How does a binder grip a surface where charged and greasy side chains lie side by side? This site, on a glutaredoxin family protein from Cyanophyceae, mixes glutamates and arginines with leucine, alanine and aromatic rings. A partner has to cover nonpolar surface without leaving buried charges stranded away from water.

The target sequence: MKLILYTKPGCHLCEGLQEKLEQIQNDPESSCKFDLELRDITTREEWFLAYEYEVPVLFAAEETTTNGSKRQAEKPIPRPSPRIGVKKLEQMLQQYL

The starting binder, a nanobody: QVQLVESGGGLVQAGGSLRLSCAASGSLSSIYKMGWYRQAPGKQRELVAVIKSDGSTKYADSVEGRSTISSDNAKNTVYLQLSSLKPEDTAVYYCNALERLTEDYPEFEPYWGQGTQVTVSS

Here is the predicted structure of the unmutated complex.
Amino acid sequence: MKLILYTKPGCHLCEGLQEKLEQIQNDPESSCKFDLELRDITTREEWFLAYEYEVPVLFAAEETTTNGSKRQAEKPIPRPSPRIGVKKLEQMLQQYL
Amino acid sequence: QVQLVESGGGLVQAGGSLRLSCAASGSLSSIYKMGWYRQAPGKQRELVAVIKSDGSTKYADSVEGRSTISSDNAKNTVYLQLSSLKPEDTAVYYCNALERLTEDYPEFEPYWGQGTQVTVSS
């Protein structure tokens, strides 16, 4: 599974969520196995226009094939509370494995 | 192939109102978001108001309470009603549309209008 995190420089809420995701990713006892892709919205106009006032935005992604092209099927993950604990975040993510 | 055409700009006195409209011509498959940005001379382009396909809206603080964005989705048209206009609202107003290219992947194509001048005299 892949998680996609839309972020921008200077976004403290984005940094906090990223740190917790990295703790889960690096925990050898965690059943949540995922790759984390960071998307800086300032590097693409379409991401910036979509998410400037919404970051952090989190998706769970699976690769699919559509019309002979590989595409990622992406499911939005509700934005967790900024105060969510790492264990609770891990439990929430398990719904998307 | 998609063109956004703004109208409704012009010169108005402070305290007045304007209604801007933006129509998308050409083929758009699915609009994720449409809205209005503005740019005053020497300043960066800034958000004014946006409306998403689910009907949710966002307004810049500077216009909240005195602006209303609405859409006619059958015509791919967005409207911005501005009231209680102030000289600091003087700017070129740009329509933006963000087309969603797929349903299950956040792939977007942005389109911009040429801009319409709004000038608010004191």

Residues are numbered sequentially along each chain, not by an antibody scheme. Every structure and effect described here is a prediction, and none rests on a binding measurement. Each variant is built on, and compared with, the best design so far, called the working design.

## Y32F and F108I

Binder Tyr32, in the CDR1 loop, rests on target Ala50, while Phe108, in CDR3, lies against target Glu46, Ala50 and Tyr51. What happens when Y32F removes a hydroxyl and F108I trades a ring for a branched chain?

The pair is expected to enhance affinity and enters the working design. Phe32 stays on Ala50, Ile108 meets Glu46 and Tyr51, and binder Lys33 gains a salt bridge to target Glu54. This variant alone cannot divide the credit.

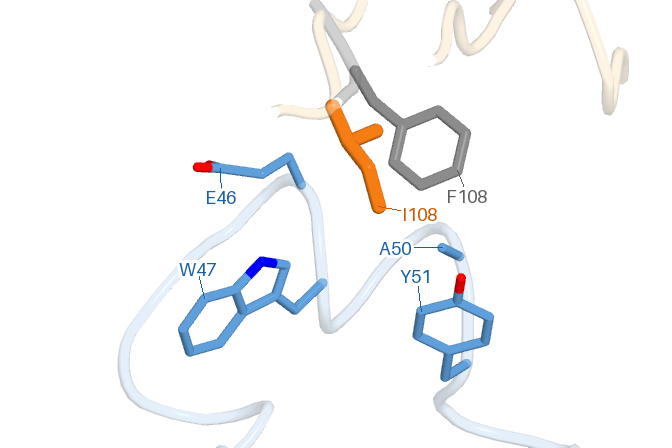
F108I, with the old side chain gray, the new one orange, and target Glu46, Trp47, Ala50 and Tyr51 blue. The close-ups each come from a single predicted structure, whose polar contacts are dashed; a bond that most other predictions lack is treated as absent in the text.

## I108F

Binder Ile108 now touches target Glu46 and Tyr51. What if I108F restores the ring while Phe32 stays?

The variant comes out behind in the prediction, so Ile108 remains. No reliable pose emerges, but the comparison isolates position 108: isoleucine is preferred in this background, perhaps for its more compact shape.

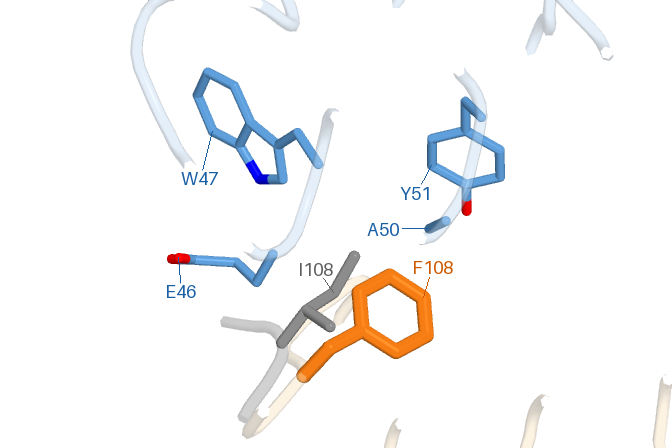
I108F beside target Glu46, Trp47, Ala50 and Tyr51.

## L98N

Leu98, in the binder's CDR3, covers Leu49 and Ala50 on a target helix. How does L98N, similar in size but polar, compare?

It underperforms heavily in silico and is dropped. The complex cannot be modelled with confidence; a likely cost is that the amide sheds water to face side chains that offer no hydrogen bonds.

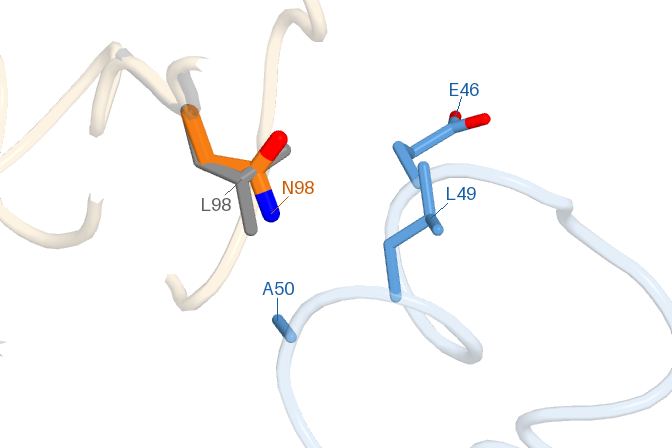
L98N laid onto the earlier pose, with target Glu46, Leu49 and Ala50.

## I108D

What does a negative charge do where binder Ile108 meets target Glu46 and Tyr51, as in I108D?

The swap is expected to reduce affinity sharply, and Ile108 stays. With no dependable structure, the reason is an inference: aspartate offers less nonpolar surface and may repel Glu46.

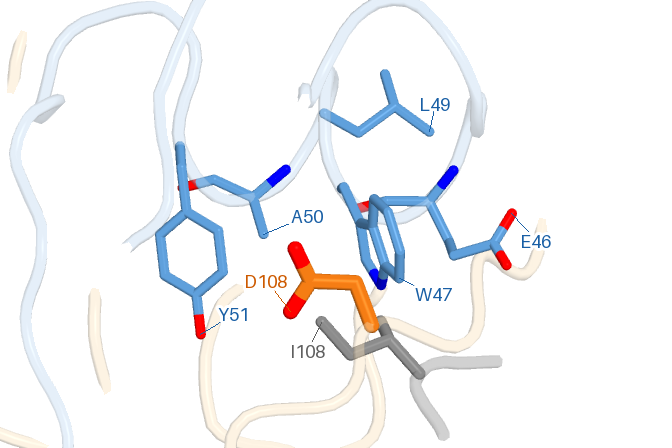
I108D laid onto the earlier pose, with target Glu46, Trp47, Leu49, Ala50 and Tyr51.

## I108K

I108K puts a positive charge in place of the binder's isoleucine, next to target Glu46 and Tyr51. How does this sign fare?

Lysine is far inferior by the score and is set aside. Its placement is uncertain, but since both charges lose, the position probably depends on nonpolar contact despite its acidic neighbor.

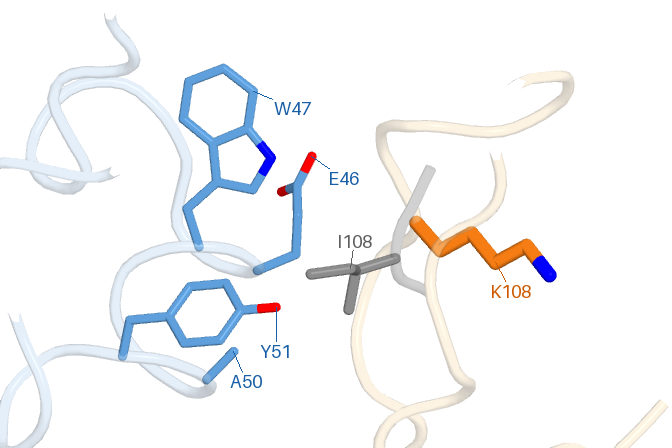
I108K laid onto the earlier pose, with target Glu46, Trp47, Ala50 and Tyr51.

## L98F

Binder Leu98 lies on target Leu49 and Ala50. What comes of offering them a larger hydrophobic group through L98F?

The variant comes out far behind in the prediction, leaving Leu98 in place. No convincing binding mode is found, possibly because the rigid ring needs more room than the helix allows.

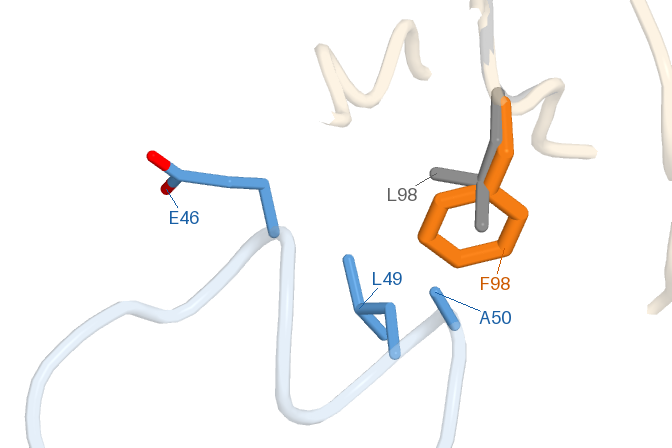
L98F laid onto the earlier pose, with target Glu46, Leu49 and Ala50.

## L98V

And what if L98V shortens the binder leucine that touches target Leu49 and Ala50?

Valine underperforms in silico by a wide margin and is not kept. The pose is unresolved, though valine may simply fall short of the helix. Taken with asparagine and phenylalanine, this suggests that both shape and hydrophobicity matter here.

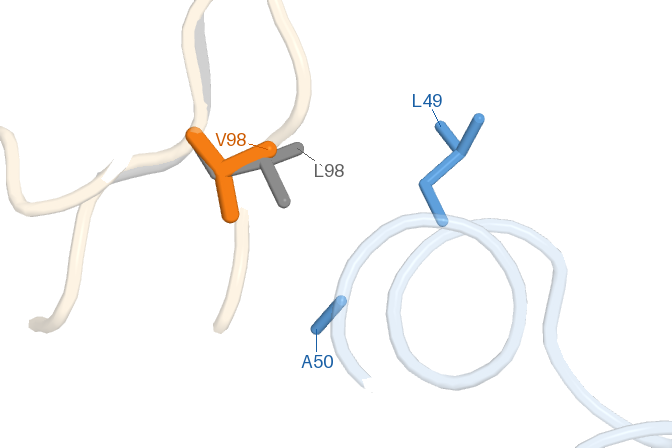
L98V laid onto the earlier pose, with target Leu49 and Ala50.

## E103T

Binder Glu103, in CDR3, leans on Arg71 of a target strand and forms a salt bridge with it. What is the effect of the shorter, neutral E103T?

It is superior by the score and joins the working design. Thr103 only grazes Arg71, so the contacts do not explain the gain. Exposed salt bridges often contribute little, because water already satisfies both charges.

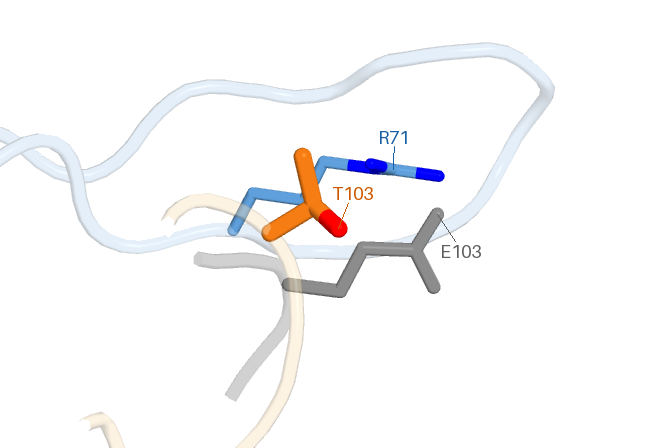
E103T beside target Arg71.

## D104E and E109R

Neither Asp104 nor Glu109 in the binder's CDR3 keeps a lasting contact with the target. What follows when D104E lengthens one and E109R reverses the other's charge?

Together they outperform the working design in silico, and both carry forward. The new residues make no steady contact either, but binder Glu107 gains a hydrogen bond to target Trp47, while binder Pro110 eases off target Glu46. The loop may settle differently, through either swap or both.

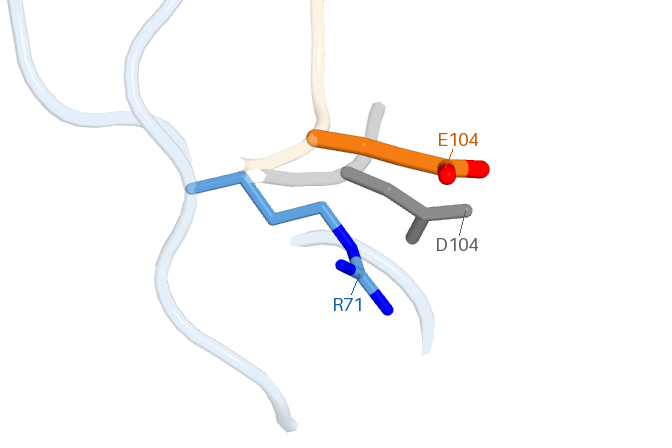
D104E with target Arg71.

## K33I and P110E

Binder Lys33, in CDR1, hydrogen-bonds to the backbone of target Leu49 and Ala50 and pairs with target Glu54. Binder Pro110 just brushes target Glu46 and Leu49. How do K33I and P110E fare together?

They are expected to reduce affinity greatly, and neither is adopted. No trustworthy pose results. Isoleucine cannot supply lysine's polar bonds, and Glu110 might repel Glu46, but the effects cannot be separated.

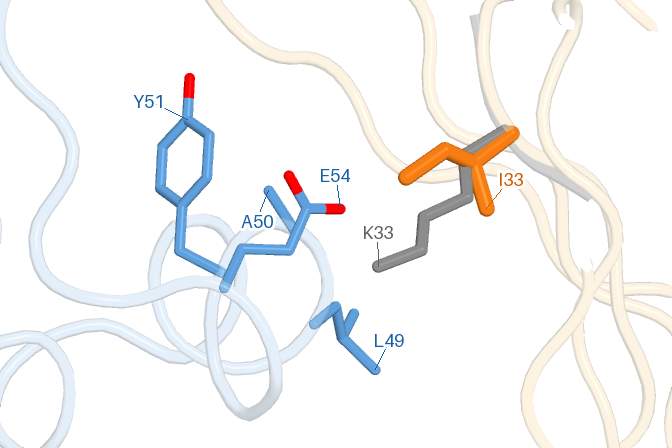
K33I laid onto the earlier pose, with target Leu49, Ala50, Tyr51 and Glu54.

## I108N

What if binder Ile108, against target Glu46 and Tyr51, becomes polar but uncharged through I108N?

The prediction puts this variant far behind, and isoleucine is retained. Although the binder cannot be placed reliably, the result suggests that aspartate and lysine suffer from more than charge: all of these swaps give up a compact hydrocarbon side chain.

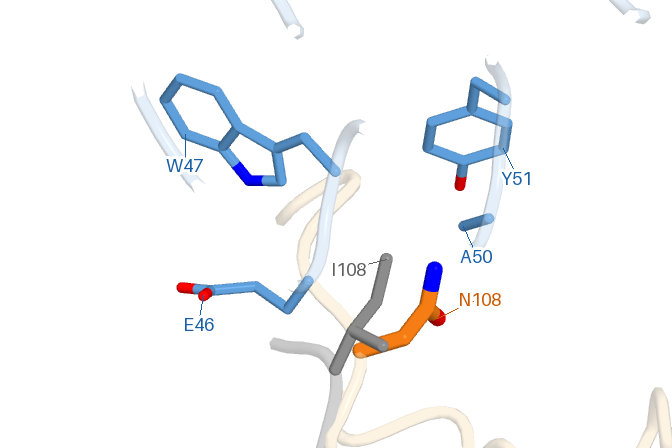
I108N laid onto the earlier pose, with target Glu46, Trp47, Ala50 and Tyr51.

## K52L and T102H

Binder Lys52, in CDR2, lies along target Glu54 and forms a salt bridge with it, while Thr102, in CDR3, skims target Gln72. What do K52L and T102H bring?

The variant is inferior by the score and is discarded. Neither Leu52 nor His102 holds on to the target. The lost charge pair is a plausible cause, though histidine may share the responsibility.

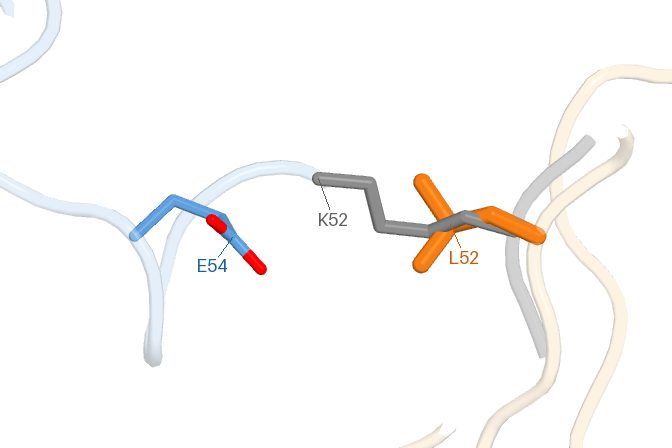
K52L beside target Glu54.

## R100V

Arg100, in the binder's CDR3, hydrogen-bonds to target Tyr51 and presses against target Phe59. How does the interface respond to the small, nonpolar R100V?

Affinity is expected to fall steeply, so Arg100 stays. Val100 has no steady partner and the pose shifts. Binder Pro110 gains contact with target Glu46, but binder Lys52 and Thr103 lose their packing against target Glu54 and Arg71, and binder Tyr105 loses its hydrogen bond to target Arg44. Arginine's long reach seems to help orient the binder.

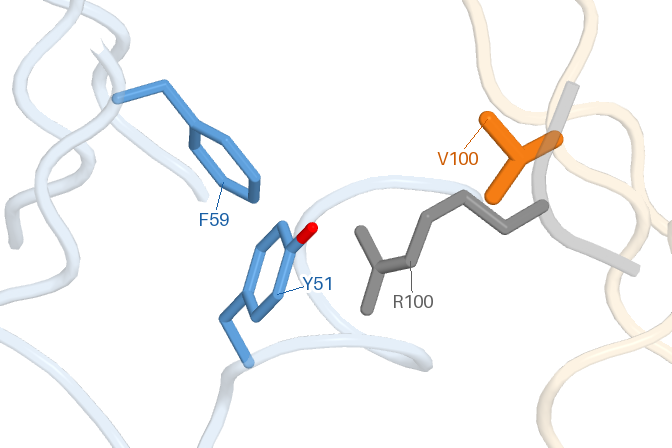
R100V with target Tyr51 and Phe59.

## R100V and I108M

Binder Arg100 contacts target Tyr51 and Phe59, and binder Ile108 contacts target Glu46 and Tyr51. What happens when R100V is paired with the flexible, nonpolar I108M?

This combination strongly underperforms in silico and is left behind. It yields no credible pose. Because R100V is so costly alone, little can be concluded about methionine.

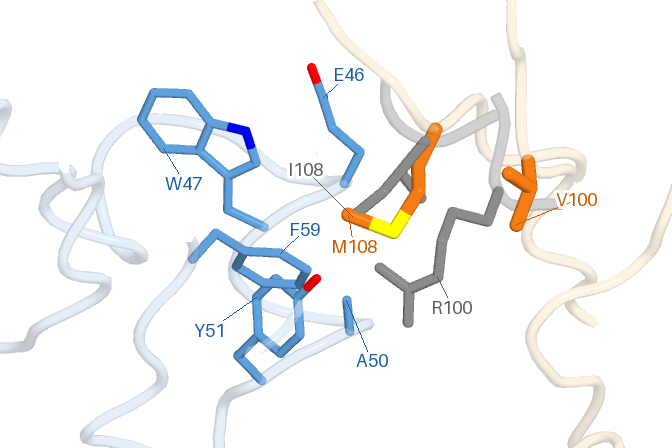
I108M and R100V with target Glu46, Trp47, Ala50, Tyr51 and Phe59.

## L98K and T102R

Binder Leu98 covers target Leu49 and Ala50, and binder Thr102 lightly touches target Gln72. What if L98K and T102R make both positions positive?

By the score the result is far inferior, and the working design stands. The binding geometry is uncertain. A charge against that nonpolar patch is a likely problem, consistent with the other Leu98 swaps, but Arg102 may also contribute.

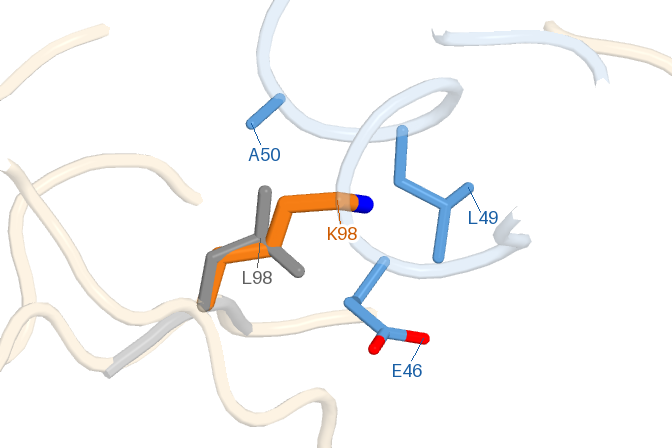
L98K laid onto the earlier pose, with target Glu46, Leu49 and Ala50.

## Y105S

Binder Tyr105, in CDR3, hydrogen-bonds to target Arg44. What does Y105S do by keeping a hydroxyl and removing the ring?

It comes out ahead in the prediction and becomes the working design. Ser105 hydrogen-bonds to target Arg39, and binder Arg100 gains a salt bridge to target Glu74. Binder Thr102 adds a backbone hydrogen bond to target Arg71, and binder Thr103 pairs backbone to backbone with target Gln72.

In exchange, Thr103's packing on Arg71 goes, as do binder Lys52's packing on target Glu54 and binder Glu107's hydrogen bond to target Tyr6. The smaller residue probably lets CDR3 lie closer along the target's strands.

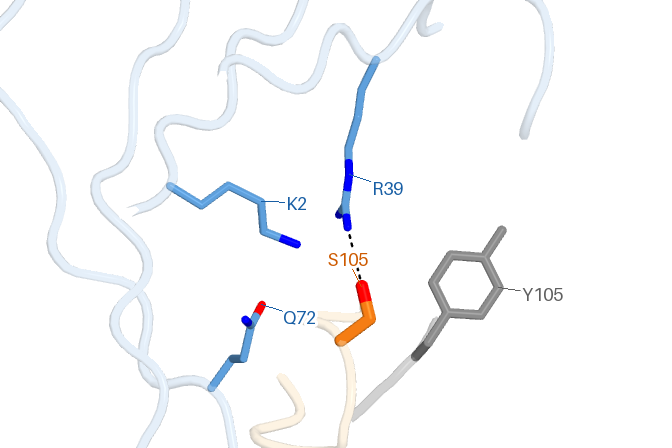
Y105S, with the old binder laid onto the new pose, near target Lys2, Arg39 and Gln72.

## T102S

Besides its backbone bond to target Arg71, binder Thr102 now nestles against target Gln72 and Ala73. What does removing a methyl group with T102S change?

A large reduction in affinity is predicted, so threonine is kept. Ser102 makes no lasting contact, the Thr103 bond to target Gln72 and the Ser105 bond to target Arg39 vanish, and binder Pro106 leaves target Ile4. Threonine's branch may brace this whole stretch of loop.

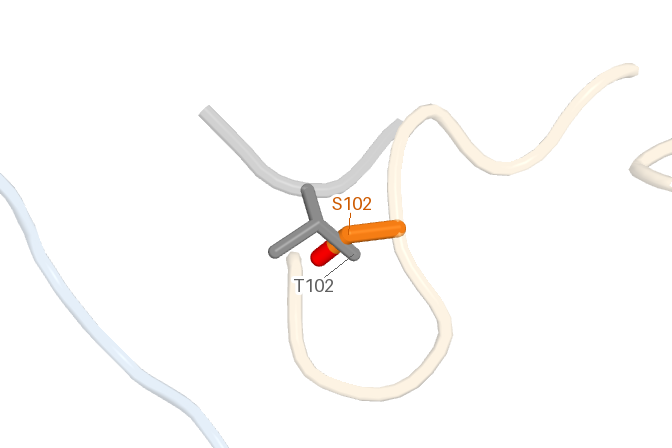
T102S, with the old binder laid onto the new pose.

## F32L

Binder Phe32 rests on target Ala50. How does F32L, still nonpolar but without a ring, compare?

Leucine falls far behind in the prediction, and Phe32 remains. Leu32 scarcely reaches Ala50. Binder Lys33 now presses on that alanine and loses its salt bridge to target Glu54, while binder Thr102 and Thr103 lose their backbone bonds to the target. The ring may fill space that keeps its neighbors aligned.

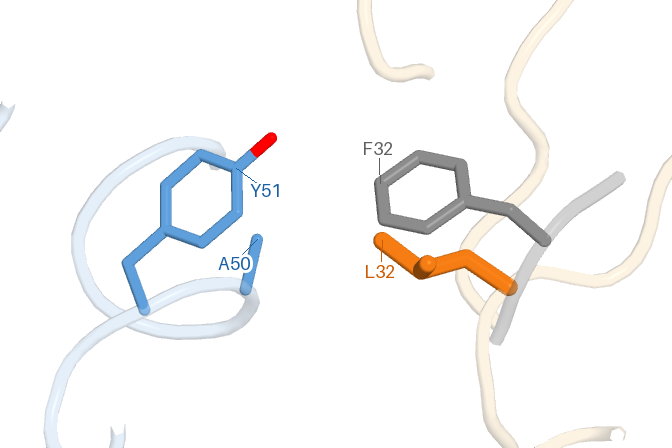
F32L beside target Ala50 and Tyr51.

## K52Y

Binder Lys52 forms a salt bridge with target Glu54. What if K52Y offers a neutral, aromatic hydrogen-bond donor instead?

The variant underperforms in silico, and Lys52 is retained. Tyr52 both hydrogen-bonds to Glu54 and lies against it, but binder Lys33 also loses its salt bridge there. The new contacts apparently do not repay the loss of positive partners for this glutamate.

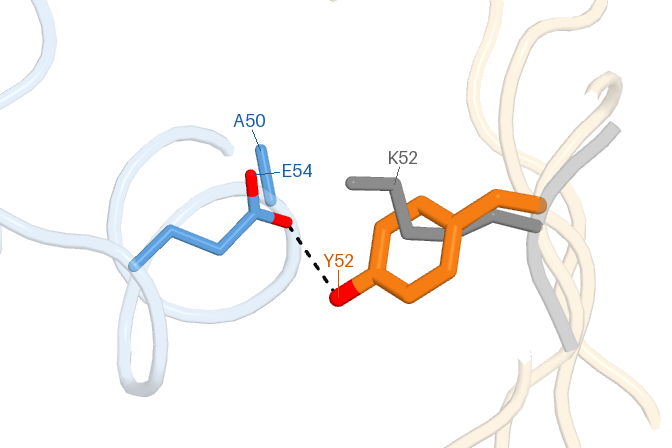
K52Y beside target Ala50 and Glu54.

## The resulting design

The best design overall is the one reached with Y105S, carrying Y32F, E103T, D104E, Y105S, F108I and E109R. It is far superior to the start by the score, and its interface is predicted with moderate confidence.

Its sequence: QVQLVESGGGLVQAGGSLRLSCAASGSLSSIFKMGWYRQAPGKQRELVAVIKSDGSTKYADSVEGRSTISSDNAKNTVYLQLSSLKPEDTAVYYCNALERLTTESPEIRPYWGQGTQVTVSS

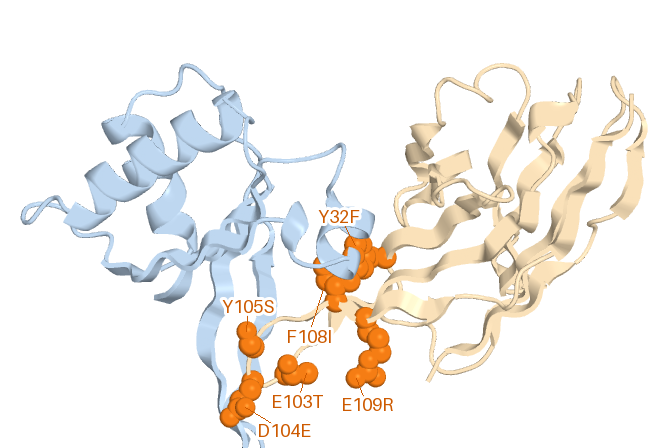
The whole final complex, with the target pale blue, the binder pale orange, and side chains that differ from the start as orange spheres.

On the target's helix, the predictions favor closely fitted nonpolar side chains from the binder: an aromatic ring at 32 over Ala50, leucine at 98 over Leu49 and Ala50, and isoleucine at 108 against Glu46 and Tyr51. Binder Tyr37, Arg45, Leu47, Lys58 and Trp112 add contacts nearby, though no variant tests them.

Around that patch, they favor long, positive side chains. Binder Lys33 and Lys52 pair with target Glu54, although Lys33 is never swapped alone, and binder Arg100 reaches target Tyr51, Phe59 and Glu74. Along the target's strands, they favor small polar residues in CDR3, with threonine at 102 and 103 and serine at 105.

The swaps to avoid, by these predictions, are polar, charged or aromatic residues at 108, changes of size or polarity at 98, removal of the positive charges at 52 and 100, and trimming of the ring at 32 or the methyl group at 102.